Reading substitutions in a nanobody designed against cytidine deaminase

The target is cytidine deaminase from Agaricomycetes: MTLSSAERNSLIRAAFEAKDKTYSPYSHFPVGAALLALDGAIIQGCSVDNASYADTICAERVAIVKAVSDGITNFRGLAVTSNLFSAISPCGLCRQVLHEFCGPDMPILLVPGDYPSSDVKETTLGRLFPS

The starting binder is a nanobody (VHH): QVQLVESGGGLVQAGASLRLSCAASGSTINSDVAEYGWYRQAPGKQRELVAAIEESNGKTNYADSVKGRFTISRDRAKNMVYLQMNSLKPEDTAVYYCNFFVGSYDGRRSSWGQGTQVTVSS

In silico complex, binder last:
């Protein structure tokens, strides 16, 4: 699966838009994510804190749950961003949830919060979640 | 878990300098990403990243609004993180927080200090 330049730009923009919508009063660590469906639809997810930190829902999982609730279960790409200058990877729980619906070759764009000043790190789900 | 305590805030005139200190204590675990950062929060605004220093390689990054005026540094021997703030402006008025971020397979965690007030009068 290969993302075009337009698809990359749309995913990155959507991930930043999602980051602006987070509920992060406890962590102060907003995360945004965007999924690209096979049909070209983009599904945004933003992180949602809970006072019980363990009940926080990651942006990646929000995007998946929202997409599946709307009947979308096949994806071509994911972008993730935060306020950090470093690019962050999905956590283990998010990798498990992504693995249920996404192939190992699906590109994942890890976007530093100061993009475009820092470059996007591109990887795949298979590299993050090897069997 | 890392504990963080900030100090060095105060009331100063525009154009003045301040140095914030962050004393870190406790232990860390292996991680993909670890960094110390200074954040600030003005009334009615969200907390924003001002400066960061990566633990593994010492690389620093700054928000555009403070580049050339602020310098973050790390003293590993004393387990201190500093923010040297020069040419202060009224727009720099905020509560400043020290942060330690760890990204690992087990999750993403931030440790925060209680904050120190910086007020810059015109």
């Amino acid at each position: 699966m290969t993302l075009s330049s337009a698809e990359r730009n749309s995913l990155i923009r959507a991930a930043f838009e999602a980051k602006d919508k987070t509920y992060s009063p406890y962590s102060h660590f907003p995360v945004g994510a965007a999924l690209l469906a096979l049909d070209g639809a983009i599904i945004q997810g933003c992180s949602v804190d809970n006072a019980s930190y363990a009940d926080t829902i990651c942006a990646e999982r929000v995007a998946i749950v929202k997409a599946v609730s709307d009947g979308i279960t096949n994806f071509r790409g994911l972008a993730v961003t935060s306020n950090l200058f470093s690019a962050i990877s999905p956590c283990g729980l998010c990798r498990q949830v992504l693995h249920e619906f996404c192939g190992p070759d699906m590109p994942i764009l890890l976007v530093p919060g100061d993009y475009p000043s820092s470059d996007v790190k591109e990887t795949t789900l298979g590299r993050l979640f090897p069997s | 878990q890392v504990q963080l305590v900030e100090s060095g805030g105060g009331l100063v005139q525009a154009g003045a300098s301040l140095r914030l200190s962050c004393a870190a204590s406790g232990s860390t675990i292996n991680s993909d990403v670890a960094e110390y950062g200074w954040y600030r929060q003005a009334p009615g605004k969200q907390r924003e990243l001002v400066a960061a220093i990566e633990e593994s390689n010492g690389k620093t990054n700054y928000a555009d609004s403070v580049k050339g005026r602020f310098t973050i540094s790390r003293d590993r021997a004393k387990n201190m993180v500093y923010l040297q703030m020069n040419s202060l402006k009224p727009e720099d008025t905020a509560v400043y927080y020290c942060n330690f971020f760890v990204g690992s397979y087990d999750g993403r965690r931030s440790s925060w200090g209680q904050g120190t007030q910086v007020t810059v009068s015109s």

The site combines target loops, chiefly Ser27 to Phe29 and Leu84 to Cys91, with helix residues such as Tyr53, Glu60, Gly92 and Leu93. The nanobody meets it with all three binding loops (CDR1 to CDR3) and part of its framework. Numbering is sequential along each chain, not by an antibody scheme. All structures and outcomes here are computed, and none has been tested experimentally. Each variant makes substitutions in the best binder so far, the incumbent, and is compared with it.

What follows from changing glutamate 35 to glutamine in CDR1 and glutamate 54 to aspartate in CDR2? Predicted binding is about the same, so the starting design stays. Gln35 keeps the hydrogen bond to target Ser86, which a neutral amide can also make. The shorter Asp54 gives up only a glancing contact with that serine.

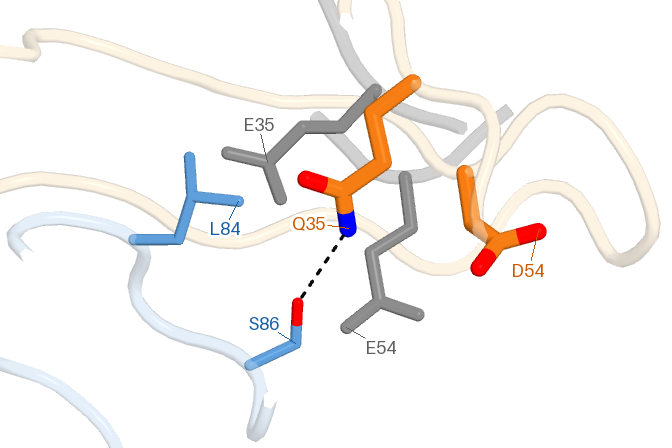
Glutamate 35 to glutamine and glutamate 54 to aspartate near target Leu84 and Ser86, with old side chains gray, new ones orange and target residues blue. These views use one predicted model apiece and draw its polar contacts as dashes; the discussion ignores those that don't recur across predictions.

How does CDR3 take valine 102 to tryptophan with glycine 103 to serine? The predicted effect is positive, and this variant becomes the incumbent. Trp102, like the valine, makes no lasting contact, while Ser103 now grazes target Cys91. Elsewhere, binder Glu35 and Leu49 gain packing on target Leu84, and binder Tyr105 on target Leu93, so the benefit may be indirect, through loop shape.

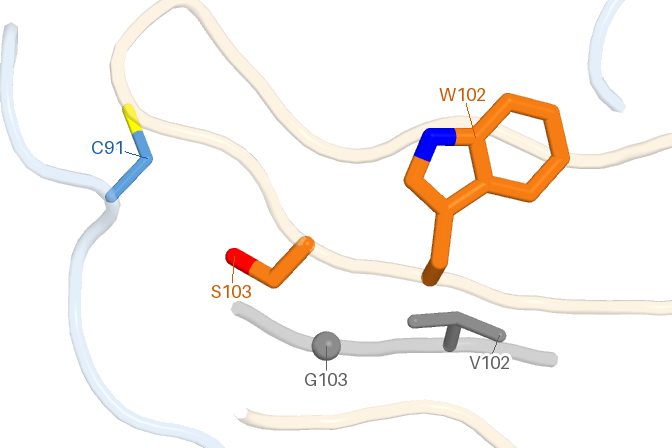
Glycine 103 to serine and valine 102 to tryptophan, with target Cys91.

What about alanine 34 to leucine in CDR1, with phenylalanine 101 to tyrosine and aspartate 106 to tyrosine in CDR3? Predicted binding is much stronger, and all three are carried forward. Leu34 newly brushes target Leu84 and Ile88. Tyr101 stays on target Phe29 but leaves Leu84, and Tyr106 adds target Arg61 to light contacts with Cys91 and Leu93.

The nanobody also shifts. Its Glu54 gains target Leu84 and a hydrogen bond to the Phe85 backbone, and its Tyr39 meets target His28, while its Leu49 and Arg108 lose some packing. No single substitution can be credited.

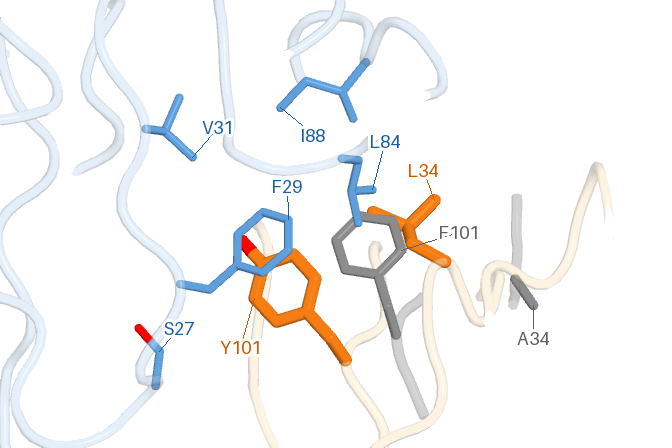
Phenylalanine 101 to tyrosine and alanine 34 to leucine, with target Phe29, Leu84 and Ile88.

What does tyrosine 105 to valine do alone in CDR3? It is predicted to destabilize the complex greatly and is dropped. Tyr105 lies against target Gly92 and Leu93 and forms backbone-to-backbone hydrogen bonds with both. Valine keeps only the bond to Leu93. A broad ring probably covers the flat surface at a glycine in a way that a short, branched side chain cannot.

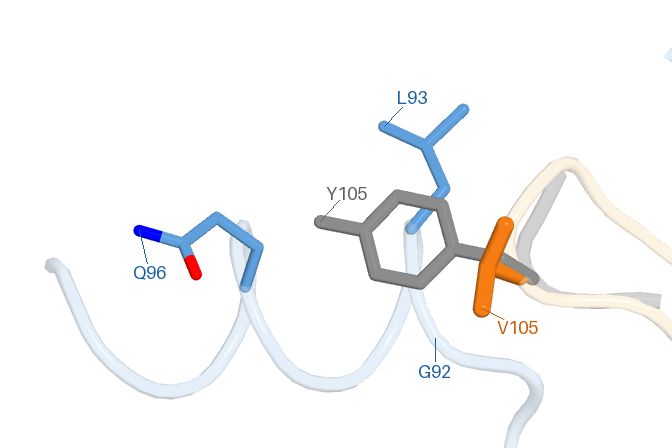
Tyrosine 105 to valine, with target Gly92, Leu93 and Gln96.

How does the binder fare with lysine 59 to aspartate in CDR2 and serine 110 to alanine in CDR3? The pair is computed to be favorable and joins the incumbent. Both actually give up contacts: Asp59 leaves target Phe85, and Ala110 loses the serine's hydrogen bond to the target Ser27 backbone. However, the backbone of binder Leu34 now bonds to target Ser86, and binder Glu35 packs on Phe85 and bonds to its backbone. This closer CDR1 fit may outweigh the losses, which include the recent gains at binder Tyr39 and Glu54.

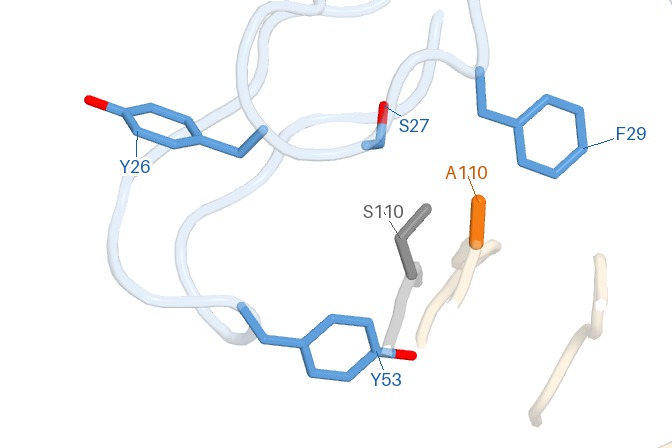
Serine 110 to alanine, with target Ser27 and Phe29.

What comes of tyrosine 106 to tryptophan, glycine 107 to serine and alanine 110 to serine, all in CDR3? Predicted binding is much weaker, so the incumbent stands. Trp106 has the same light contacts as tyrosine, Ser107 loses the glycine's faint contact with target Cys58, and Ser110 regains the bond to target Ser27. These differences hardly explain the drop, though the loop may need glycine's flexibility or lack room for tryptophan.

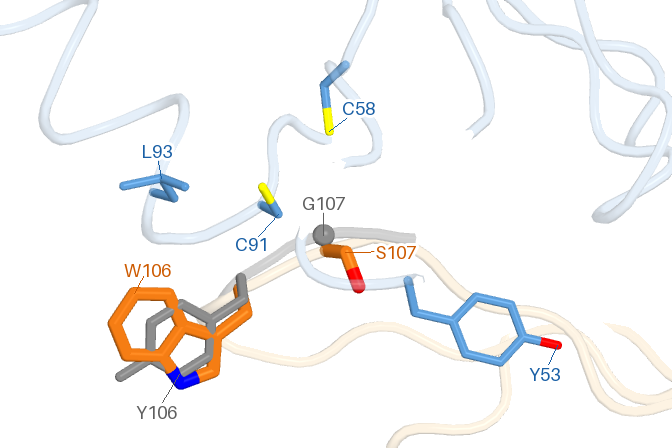
Tyrosine 106 to tryptophan and glycine 107 to serine, with target Cys58, Cys91 and Leu93.

Suppose CDR3 receives serine 104 to valine, tyrosine 105 to asparagine and alanine 110 to valine? The variant is far inferior by the score and is set aside. It has no reliable modelled placement, so new contacts cannot be read. Ser104 and Ala110 touched the target only lightly, making removal of the ring on target Gly92 and Leu93 a plausible but unisolated cause.

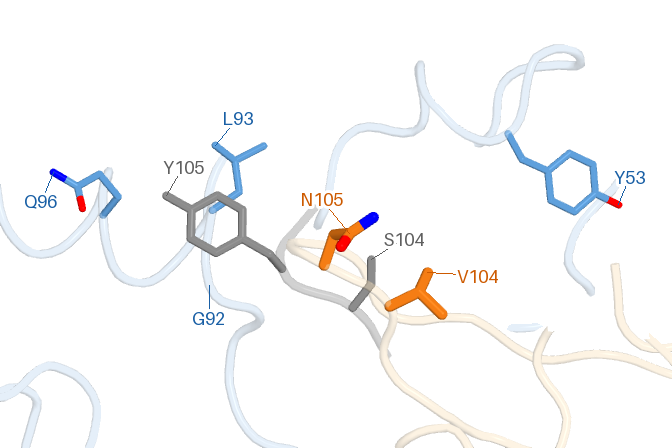
Tyrosine 105 to asparagine and serine 104 to valine, with target Gly92 and Leu93.

What is the result of serine 103 to aspartate with tyrosine 105 to proline? The predicted effect is strongly negative, and neither is kept. Asp103 sits more firmly on target Cys91, but Pro105 only grazes target Leu93 and loses the backbone bonds. Proline has neither an aromatic face nor a backbone NH, which may explain this. Binder Leu34 and Glu54 also loosen their hold on target Ser86 and Phe85, respectively.

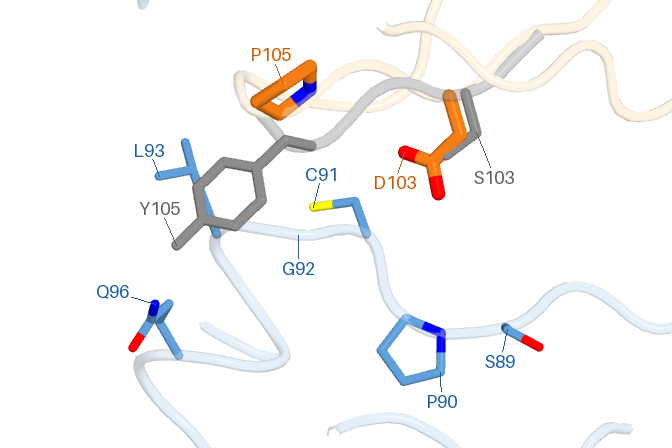
Tyrosine 105 to proline and serine 103 to aspartate, with target Cys91, Gly92 and Leu93.

Where do leucine 34 to alanine, tyrosine 105 to threonine and arginine 108 to tyrosine lead? Together they are computed to be highly unfavorable and are discarded. No trustworthy binding arrangement emerges. In the incumbent, Leu34 rests on target Phe29 and Leu84, Tyr105 covers target Gly92 and Leu93, and CDR3's Arg108 forms a salt bridge with target Glu60. Any of these losses could contribute.

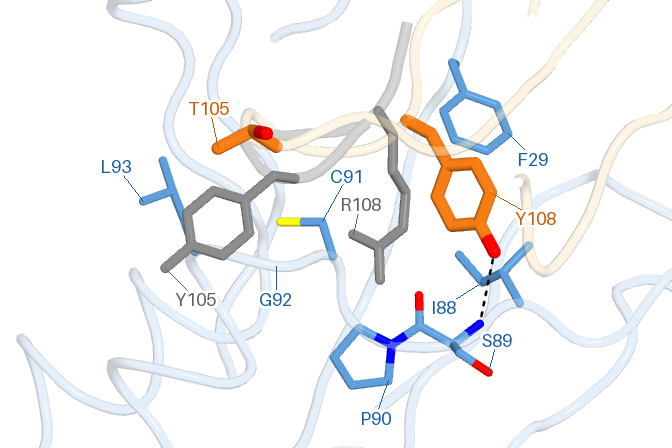
Arginine 108 to tyrosine and tyrosine 105 to threonine, with target Phe29, Ile88, Gly92 and Leu93.

And serine 103 to glycine, tyrosine 105 to histidine and tyrosine 106 to arginine? Predicted binding is far weaker, leaving the incumbent in place. The nanobody's position is too uncertain to assign contacts. Histidine's smaller, more polar ring may suit target Gly92 and Leu93 poorly, and Arg106 could bring a like charge near target Arg61.

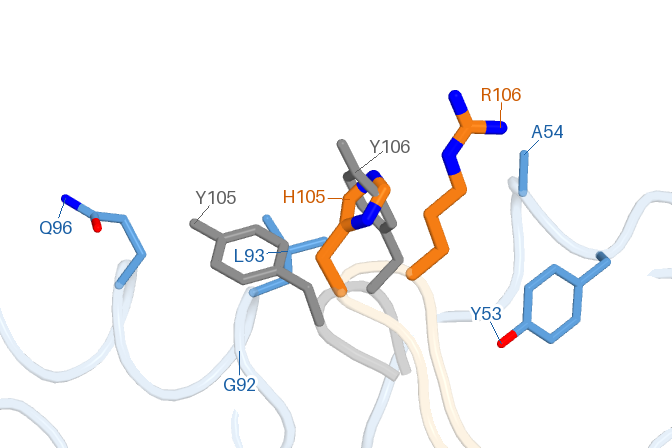
Tyrosine 105 to histidine and tyrosine 106 to arginine, with target Tyr53, Gly92 and Leu93.

What happens with asparagine 61 to arginine in CDR2, plus tyrosine 101 to asparagine and tyrosine 105 to phenylalanine? Predicted binding is essentially unchanged, and the incumbent stays. Phe105 preserves the packing and backbone bonds at target Gly92 and Leu93, suggesting that the ring matters more than the hydroxyl. Asn101 still contacts target Phe29 and Leu84. Arg61 stays on target Phe85 and adds a salt bridge to target Asp114 and a hydrogen bond to Ser118. Binder Ala110 gains contacts while Leu34 and Glu54 lose some, so effects may cancel.

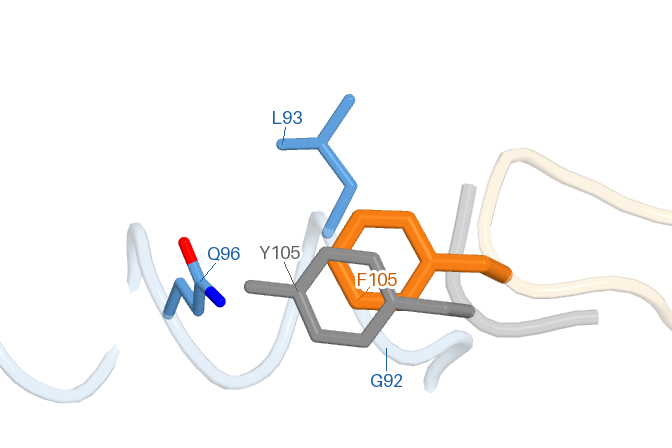
Tyrosine 105 to phenylalanine, with target Gly92, Leu93 and Gln96.

How does CDR3 respond to arginine 108 to glutamate and arginine 109 to valine? The pair is predicted to destabilize the complex severely and is rejected. No dependable arrangement is found. Arg108 had packed on target Phe29, Val31 and Ile88 while bonding to Glu60 and the Ser89 backbone, and Arg109 had rested on target Tyr53. Glutamate would probably repel Glu60, although the valine may share the blame.

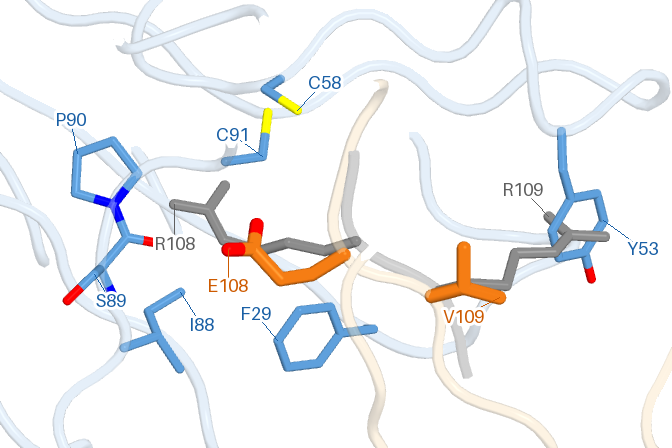
Arginine 108 to glutamate and arginine 109 to valine, with target Phe29, Tyr53, Ile88 and Ser89.

What does tryptophan 102 to tyrosine do alone? The variant is superior by the score and becomes the incumbent. Either ring only skims target Phe29, so the contacts do not explain the gain.

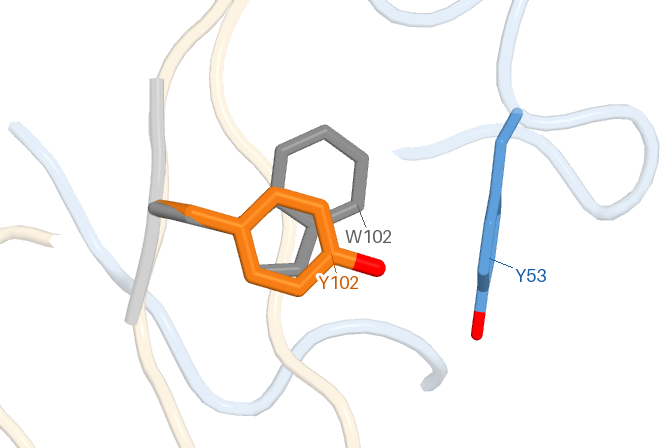
Tryptophan 102 to tyrosine, with target Tyr53.

What about leucine 34 to arginine with arginine 108 to tyrosine? The predicted effect is sharply negative, and both are dropped. Arg34 loses the leucine's contacts with target Phe29, Leu84 and Ser86, and neighboring Glu35 loses its grip on target Leu84 and Phe85. Tyr108 still packs on target Phe29 and Ile88 but no longer engages Val31, Glu60 or Ser89. Both sites appear mismatched, with a charge at a hydrophobic patch and none to pair with Glu60.

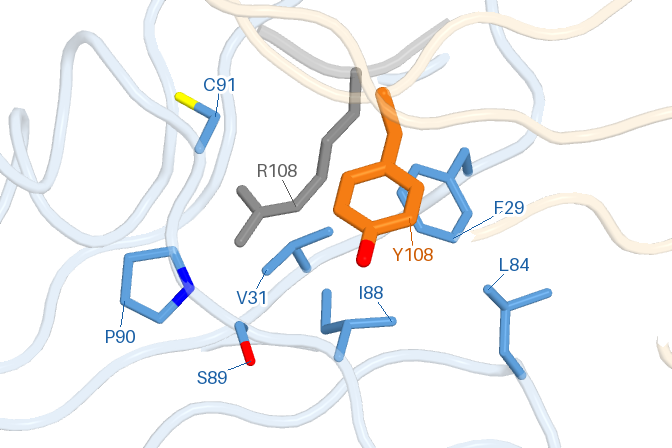
Arginine 108 to tyrosine, with target Phe29, Val31, Ile88 and Ser89.

How does glutamate 54 to leucine fare alone in CDR2? Predicted binding is weaker, so glutamate remains. Leucine keeps the packing on target Phe85 but loses that on Ser86. Since aspartate was tolerated in an earlier background, this position may prefer a polar side chain.

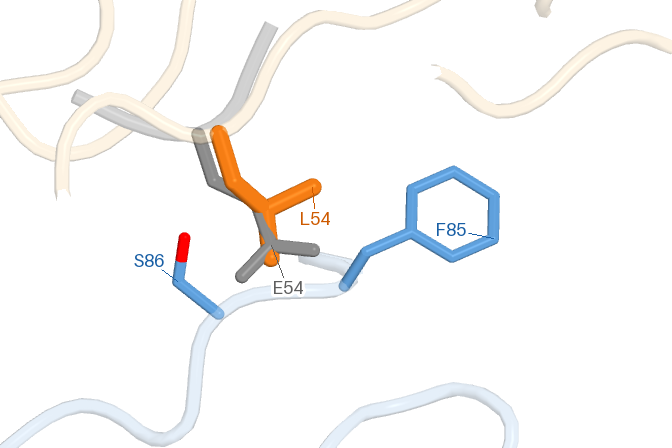
Glutamate 54 to leucine, with target Phe85 and Ser86.

What follows from glutamate 35 to valine, glutamate 54 to leucine and arginine 109 to tyrosine? The combination is computed to be very unfavorable and is not kept. Leu54 here contacts both target Phe85 and Ser86, and Tyr109 stays on target Tyr53. Val35 retains only target Leu84, losing every hydrogen bond to Phe85 and Ser86, while binder Leu34 and Leu49 also lose contacts. Valine's inability to make those side-chain bonds is a likely contributor.

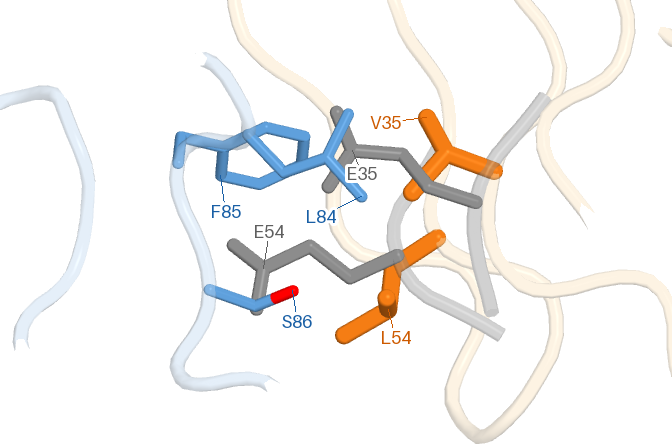
Glutamate 35 to valine and glutamate 54 to leucine, with target Leu84, Phe85 and Ser86.

The best design overall carries Leu34, Asp59, Tyr101, Tyr102, Ser103, Tyr106 and Ala110. It has a confidently modelled interface and much stronger predicted binding than the start: QVQLVESGGGLVQAGASLRLSCAASGSTINSDVLEYGWYRQAPGKQRELVAAIEESNGDTNYADSVKGRFTISRDRAKNMVYLQMNSLKPEDTAVYYCNFYYSSYYGRRASWGQGTQVTVSS

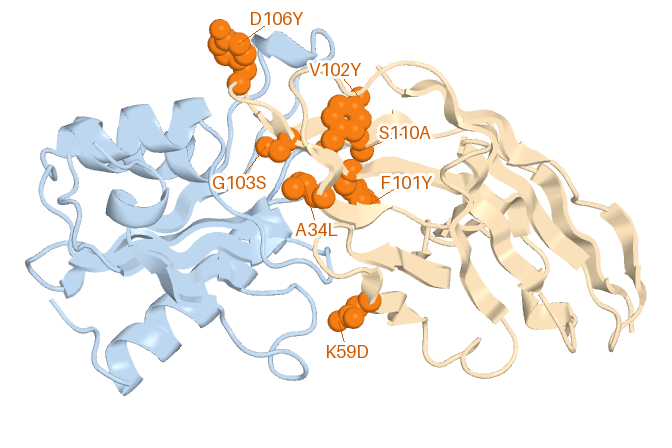
The final complex, with the target pale blue, the binder pale orange and side chains that differ from the start as orange spheres.

For this target, the predictions favor tyrosine, or probably phenylalanine, at binder position 105, with its backbone bonded to target Gly92 and Leu93. They favor arginine at 108, whose long chain packs on target Phe29, Val31 and Ile88 while its charge meets Glu60, though it was never replaced alone. The target's Leu84 to Ser86 loop appears to want hydrophobic leucine at 34, a hydrogen-bonding side chain such as glutamate at 35, and a polar one at 54. Tyrosine is preferred to tryptophan at 102. Binder Tyr101 and Trp112 support the interface around target Ser27 to Phe29, as Arg109 does at target Tyr53.

The predictions argue against small or polar replacements for the ring at 105, loss of positive charge at 108, arginine at 34, and aliphatic side chains at 35 or 54. Of these, only valine at 105 and leucine at 54 were tested singly.